The target is a PqqD family protein from Priestia megaterium. The site lies where a stretch of strand (I27 to L31, with E17 nearby) and the loop residue D32 meet a helical surface that includes V34, I38, V68, Q69, T72, F73, S76, L77 and K80.

Target sequence: MNFQTSQNVVFTETDGEAVVLDIESGIYFGLDEVGVDIWKLIEQHGSSDKVKKNMLKMYDVQEEVLEVQLHTFLESLLEKGLITSV

The starting binder is a nanobody, with residues numbered sequentially along the chain: QVQLQESGGGLVQAGGSLKLSCTASGLTISTYNMGWFRQIARKKREFVASIESGGGRTNYLDSVKGRFIISRDDAKNTLYLQMNSLKPEDTAVYYCAAWMPFSRPSSGSAADYWGQGTQVTVSS

Predicted complex (target, then binder):
């Protein structure tokens, strides 16, 4: 499944964490260090499969656990309009 | 659709204890980070405690460490906050919150879902 970050979003990174702000709605969202990595991978690759593959290289985590967490995260970002499907 | 319902608030003397509960419907909490926030009148909502999905890593506001214990029962779809050695300064409306993995809890719009809140009043 392919995604891109919304053009209405401002991403501000500090000390490995970030705030994501939707400039039209005024809704903002905090990302921890792992969330920042995922956000950047979405921007670089746009594919959920490539994001998962890169995350497995970066973190000591079981694929099945990551798949569930990543699915929840991506679905929440889609529902909030912070990313869009392409 | 998704509702977080808090219970267990009330009036208690300083030094006393309360246990808050938050039961979710329309949401399976096992995949979410869960937490408690509180709002003292005329102040911003502040973080109190969080518990991560999957392993139960916890974080606490410094002023409640050692007095408050957050826990979750994913089988009952319920989050708890045991509050011990309560002080008048703990008087607030307490809110249950859920947020997606890999995100930070913050006051405002960071959580995916919020409860309606339960009043805790600690008298001196």
């Amino acid at each position: 499944m392919n995604f891109q970050t919304s053009q209405n979003v401002v991403f501000t990174e500090t000390d490995g964490e970030a705030v994501v702000l939707d400039i039209e709605s005024g809704i903002y969202f905090g990302l921890d260090e792992v969330g920042v990595d995922i956000w950047k991978l979405i921007e670089q690759h746009g594919s959920s499969d490539k994001v998962k593959k890169n995350m497995l290289k970066m973190y000591d985590v079981q694929e099945e656990v990551l798949e569930v967490q990543l699915h929840t995260f991506l679905e929440s970002l889609l529902e909030k309009g912070l990313i869009t499907s392409v | 659709q998704v509702q977080l319902q808090e219970s267990g608030g009330g009036l208690v003397q300083a030094g006393g204890s309360l246990k808050l509960s938050c039961t979710a419907s329309g949401l399976t909490i096992s995949t979410y980070n869960m937490g408690w926030f509180r709002q003292i009148a005329r102040k911003k909502r502040e973080f109190v405690a969080s518990i991560e999905s999957g392993g139960g890593r916890t974080n606490y506001l410094d002023s409640v460490k050692g007095r408050f214990i957050i826990s979750r029962d994913d089988a009952k779809n319920t989050l708890y906050l045991q509050m011990n050695s309560l002080k008048p300064e703990d008087t607030a409306v307490y809110y249950c919150a859920a947020w997606m993995p890999f995100s930070r809890p913050s006051s405002g719009s960071a959580a995916d879902y919020w409860g309606q809140g339960t009043q805790v009043t600690v008298s001196s």

All structures and outcomes here are computed predictions, and none comes from an assay. Each step mutates the incumbent, the best design so far, and is judged against it.

Step 1 makes F102M and D112Y in the binder's CDR3 loop, yielding a binder predicted to grip the target less firmly than the incumbent. F102 rests against the target's V34, I38, Q69 and F73, while D112 forms a salt bridge with the target's K80. Methionine is hydrophobic but lacks a ring, and tyrosine lacks the charge. The variant cannot be placed reliably on the target, so its new contacts are unknown.

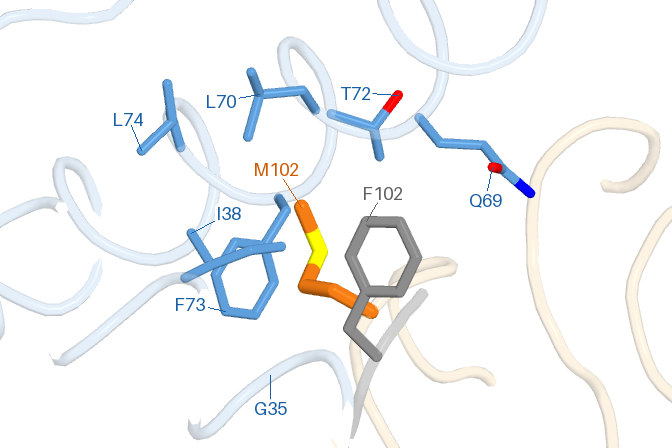
F102M laid onto the earlier pose near the target's I38, Q69 and F73, with the old side chain gray, the new one orange and target residues blue. In every panel, a dashed line is a polar contact in that particular model; some don't hold up in repeat predictions, and the text doesn't count them.

Step 2 combines Y32G in CDR1 with R104G in CDR3, and the prediction is, in short, much worse. The binder's Y32 leans on the target's T72, and R104 pairs with the target's E17 and touches D32. Glycine removes both side chains and loosens the backbone, which may explain why no dependable pose emerges.

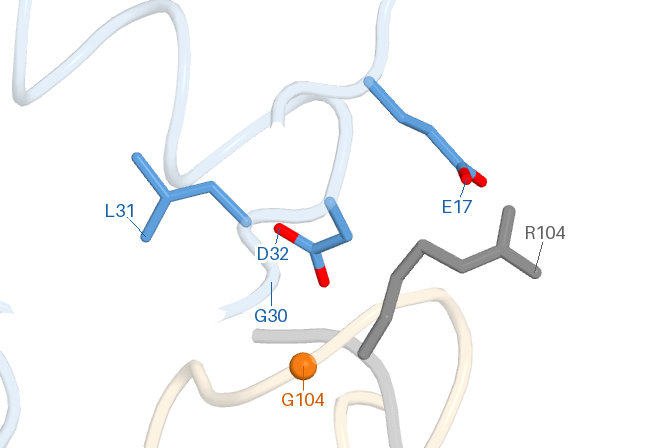
R104G beside the target's E17, G30, L31 and D32.

In step 3, the binder bearing P101Q and S109N, both in CDR3, is predicted to fall far short of the incumbent. P101 lies against the target's Q69 and T72, and S109 hydrogen-bonds to the backbone of the target's Y28. The variant's position is uncertain. Proline restricts the backbone, so its loss may relax a useful loop shape, though the larger asparagine could also interfere.

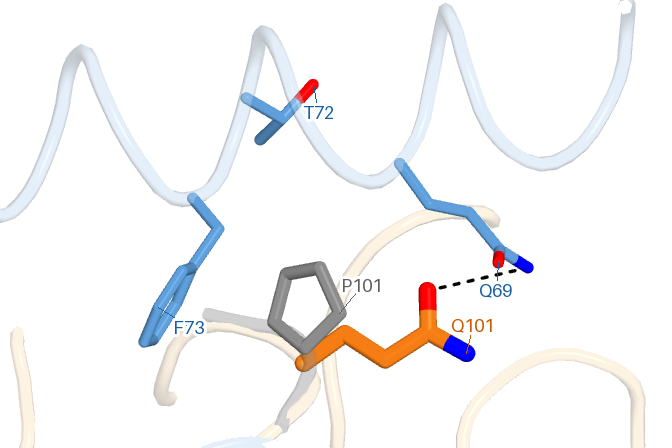
P101Q beside the target's Q69, T72 and F73.

In the P101M and F102L variant of step 4, predicted recognition of the target is far poorer, with no settled binding mode. Both new side chains are hydrophobic, yet neither reproduces the ring it replaces. The surface around the target's Q69 and F73 seems to require shape as well as nonpolar character.

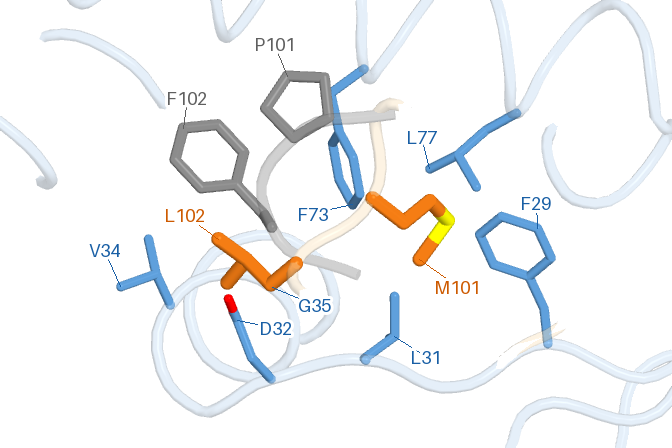
F102L and P101M laid onto the earlier pose, with the target's F29, L31, V34 and F73.

Step 5, F102V with S107N, yields a binder expected to hold the target far less firmly. Valine is probably too short to span the patch that F102 covers. S107, also in CDR3, makes a backbone hydrogen bond to the target's Y28, which a bulkier residue might disturb. Without a trustworthy pose, neither idea can be checked.

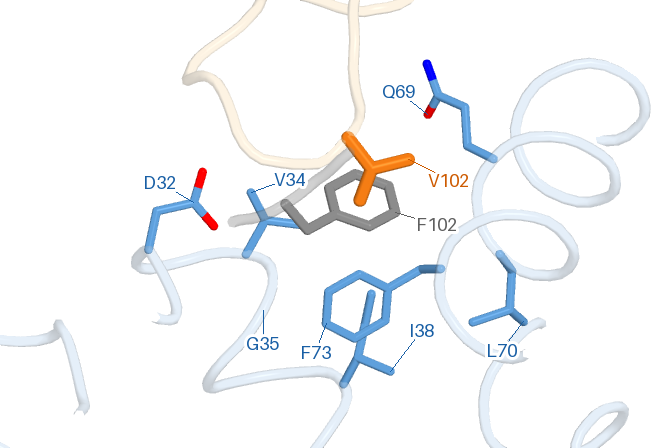
F102V among the target's V34, I38, Q69 and F73.

The computed verdict on step 6, P101D with F102W, is much worse, and the binder's placement is unresolved. Tryptophan keeps an aromatic ring at 102 but may be too large for the space by the target's I38 and F73. Aspartate puts a charge where proline lay against the uncharged Q69 and T72.

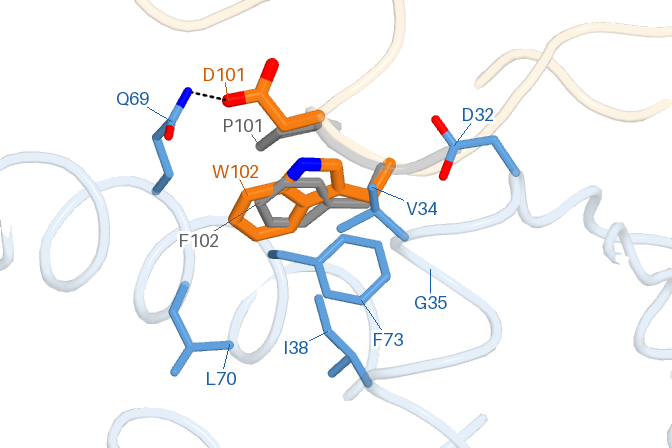
F102W and P101D near the target's V34, I38, Q69 and F73.

In step 7, the binder bearing P101Q and R104Y is predicted to underperform the incumbent by a wide margin. It gives up both the proline and the charge that pairs with the target's E17. No reliable pose shows what tyrosine does instead, and the paired mutations leave the cause open.

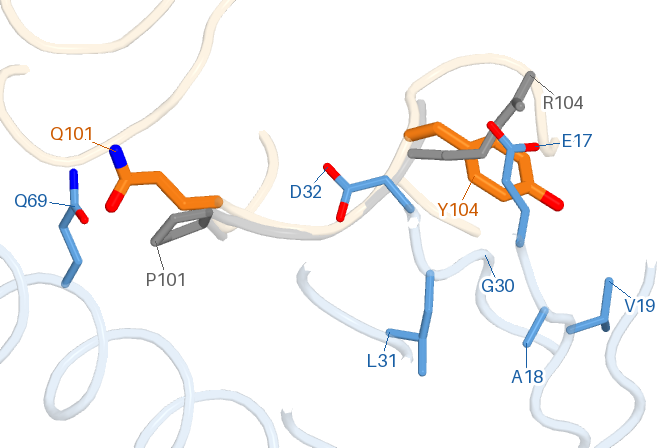
R104Y and P101Q with the target's E17, G30, D32 and Q69.

With F102L and S109P in step 8, modelled recognition is far poorer and the pose is again uncertain. Leucine offers the target's hydrophobic patch a smaller surface than phenylalanine does. Proline at 109 removes the hydroxyl that reaches the backbone of the target's Y28 and may also bend the loop.

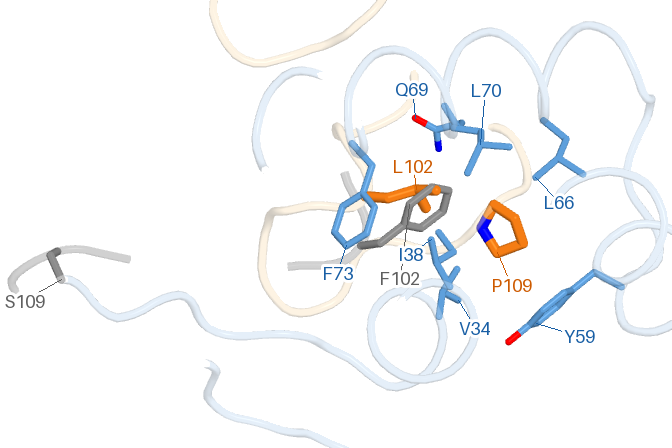
F102L and S109P, with the target's V34, I38, Q69 and F73.

Step 9 pairs M100E with F102L, giving a far weaker predicted grip and no convincing pose. M100 in CDR3 nestles among the target's F29, F73, S76 and L77. A carboxylate in such largely nonpolar surroundings would shed water with little compensation, perhaps adding to the cost of losing the ring at 102. The starting design remains the incumbent.

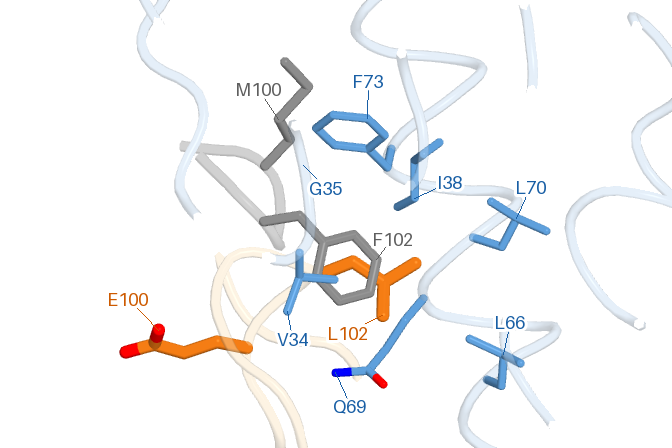
F102L and M100E, with the target's V34, I38, Q69 and F73.

Step 10 makes T31S in CDR1 and A111V in CDR3, and the prediction, put briefly, is much better. T31 rests on the target's V68. S31 keeps that contact and also meets T72, forming a hydrogen bond with it, perhaps because losing a methyl group frees the hydroxyl to approach. V111, like the alanine, only grazes the target's K80.

Elsewhere, the binder's R104 loses its packing against the target's D32, and the binder's E52 now lies near that like-charged residue. The new hydrogen bond is a plausible source of the gain, but neither mutation is tested alone. Both are carried forward in the new incumbent.

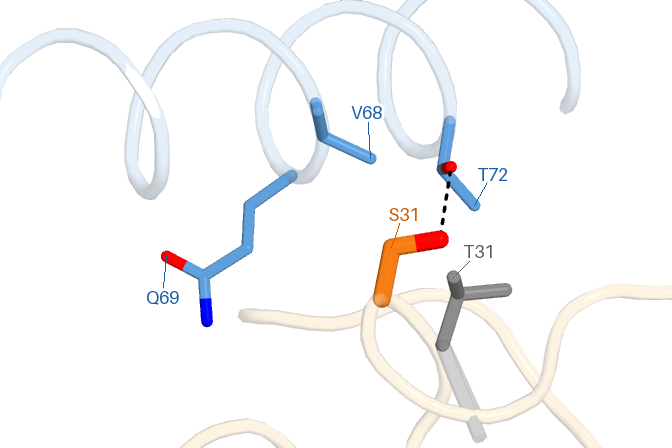
T31S beside the target's V68, Q69 and T72.

In step 11, the binder bearing S31A and S103H is predicted to do far worse than this incumbent, and it has no well-defined pose. Alanine cannot hydrogen-bond to the target's T72 through its side chain. S103 in CDR3 only brushes the target's F29 to D32, but a histidine ring could crowd that stretch.

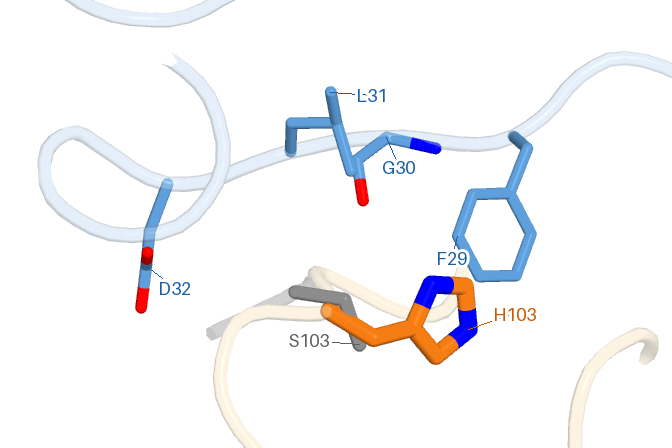
S103H beside the target's F29, G30, L31 and D32.

In step 12, F102G with S109N, predicted recognition is far poorer and placement is unreliable. By now S109 makes only glancing contact with the target's I27 and Y28. The likelier cause is therefore the glycine, which strips away the ring that meets V34, I38 and F73.

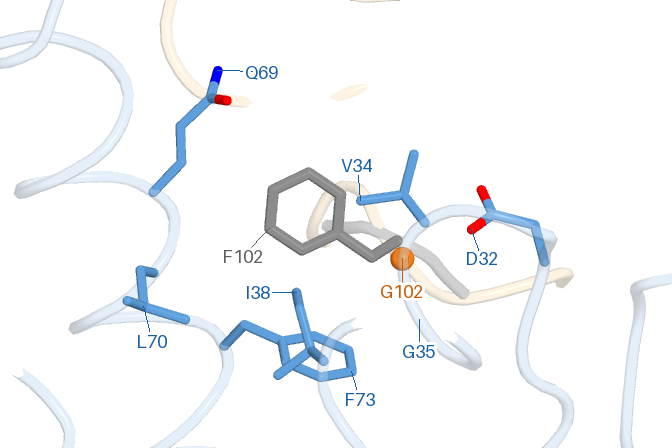
F102G among the target's V34, I38, Q69 and F73.

Step 13, S53D with M100I, yields a binder expected to grip far less firmly, in no clear orientation. S53 in CDR2 hydrogen-bonds to the target's Q69, and aspartate changes both its size and its charge. Isoleucine is hydrophobic, but its branched shape may not follow methionine's path between the target's F29, F73 and L77.

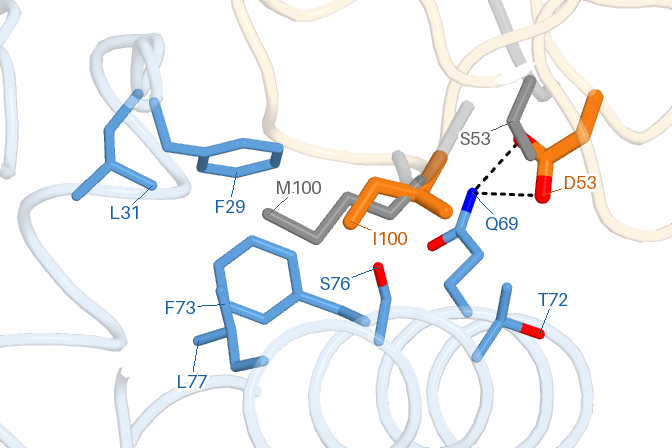
M100I and S53D with the target's F29, Q69, F73 and L77.

For step 14, Y32H with M100Y, the computed result comes down to much worse. Histidine offers the target's T72 a smaller, more polar ring, while tyrosine brings a broad, stiff one into the space that flexible methionine occupies. Either could spoil the fit, and the pose is too uncertain to tell.

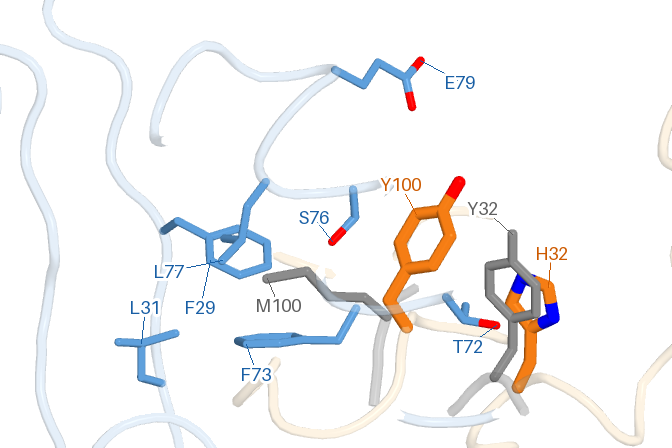
M100Y and Y32H with the target's F29, T72, F73 and L77.

In step 15, the binder bearing G54Y and P101Y is predicted to trail the incumbent badly, with no credible pose. G54 in CDR2 skims the target's Q69, and P101 now fits against Q69, T72 and F73. Two large rings may be more than this helix face can accommodate.

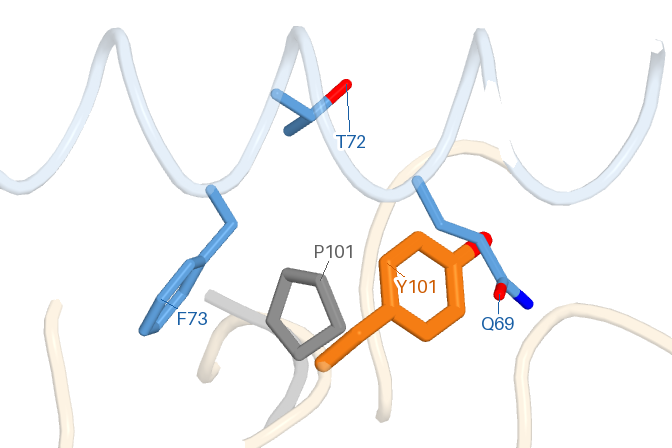
P101Y beside the target's Q69, T72 and F73.

In the E52N and R104Y variant of step 16, predicted recognition is better. E52 in CDR2 sits near the target's D32, whereas neutral N52 has no lasting target contact, which presumably relieves repulsion. In the incumbent, R104 retains only a backbone hydrogen bond to the target's G30. Y104 keeps it, lies against E17, G30, L31 and D32, and hydrogen-bonds to E17. The binder's S107 also gains hydrogen bonds to the backbone of the target's Y28.

Both mutations pass into the new incumbent, and their shares of the gain cannot be separated. R104Y also appears in step 7, so P101Q may be the liability there, although the backgrounds differ.

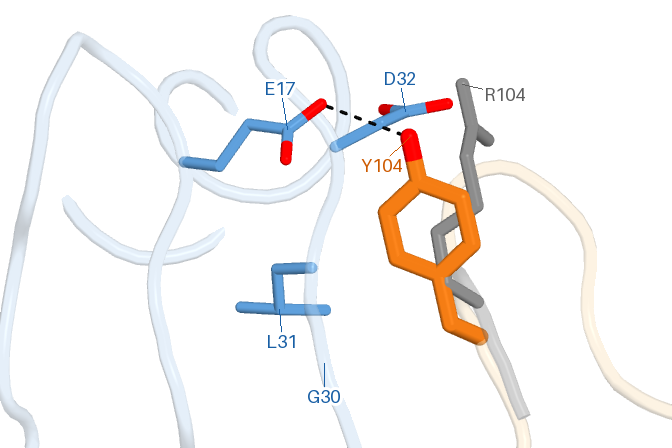
R104Y beside the target's E17, G30, L31 and D32.

Step 17, F102N with S107I, gives a far looser predicted grip and no dependable pose. Asparagine presents a polar amide to the target's largely hydrophobic patch. Isoleucine removes the hydroxyl from S107, which lies against the target's Y28 and bonds to its backbone.

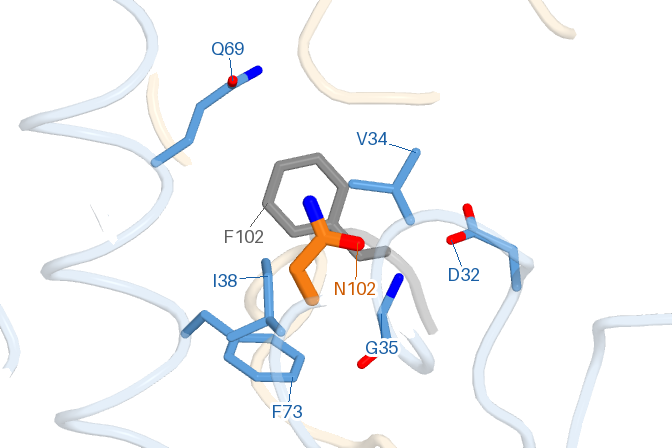
F102N laid onto the earlier pose near the target's V34, I38, Q69 and F73.

Step 18 makes Y104K and D112G, and the prediction is, simply, much worse. Lysine might suit the target's acidic E17 and D32, but it lacks tyrosine's broad contact surface. Glycine forfeits the salt bridge from D112 to the target's K80 and its hydrogen bond to S76. The variant's placement is doubtful, and either loss could be responsible.

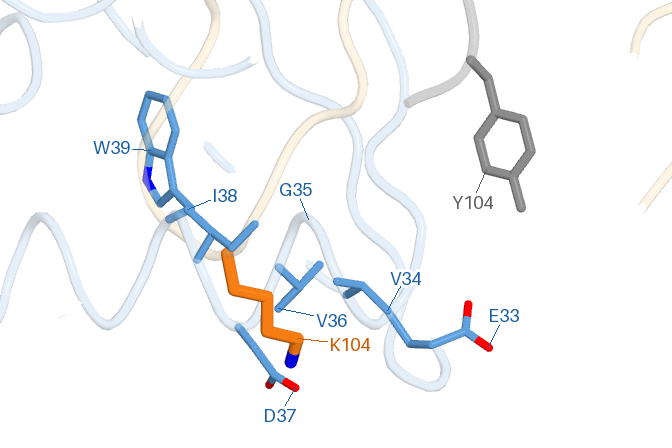
Y104K laid onto the earlier pose, with the target's E33, V34, D37 and W39.

The best design overall is that of step 16, carrying T31S, E52N, R104Y and A111V. It is predicted to bind far better than the start, and its interface is modelled with confidence.

Final sequence: QVQLQESGGGLVQAGGSLKLSCTASGLTISSYNMGWFRQIARKKREFVASINSGGGRTNYLDSVKGRFIISRDDAKNTLYLQMNSLKPEDTAVYYCAAWMPFSYPSSGSAVDYWGQGTQVTVSS

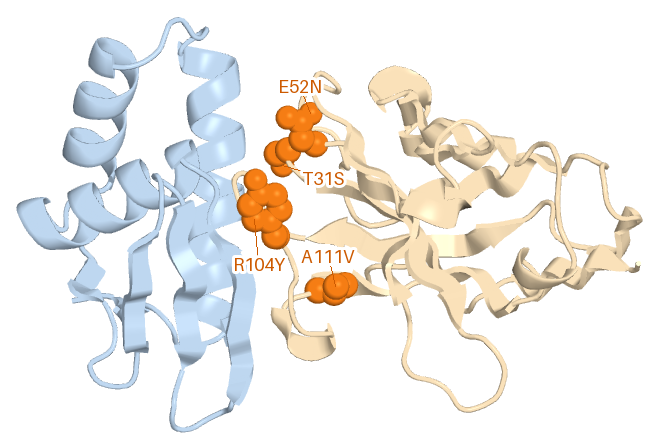
The final complex, with the target pale blue, the binder pale orange and the side chains that differ from the start as orange spheres.

The predictions favor a binder whose CDR3 presents a closely fitted nonpolar core: flexible M100 against the target's F29, F73 and L77, compact P101 against Q69, T72 and F73, and the F102 ring against V34, I38 and F73. Every variant altering these positions is predicted to bind less well, though each also carries a second mutation.

Along the target's strand, the predictions favor tyrosine at binder position 104 to cover G30 to D32 and bond to E17, with a small serine at 107 against Y28. Along the helix, they favor serines at 31 and 53 to bond to T72 and Q69, tyrosine at 32 against T72, and aspartate at 112 for S76 and K80. They argue against negative charge near the target's D32, polar or reshaped side chains in the core, and added bulk where the binder's small residues lie close to the target.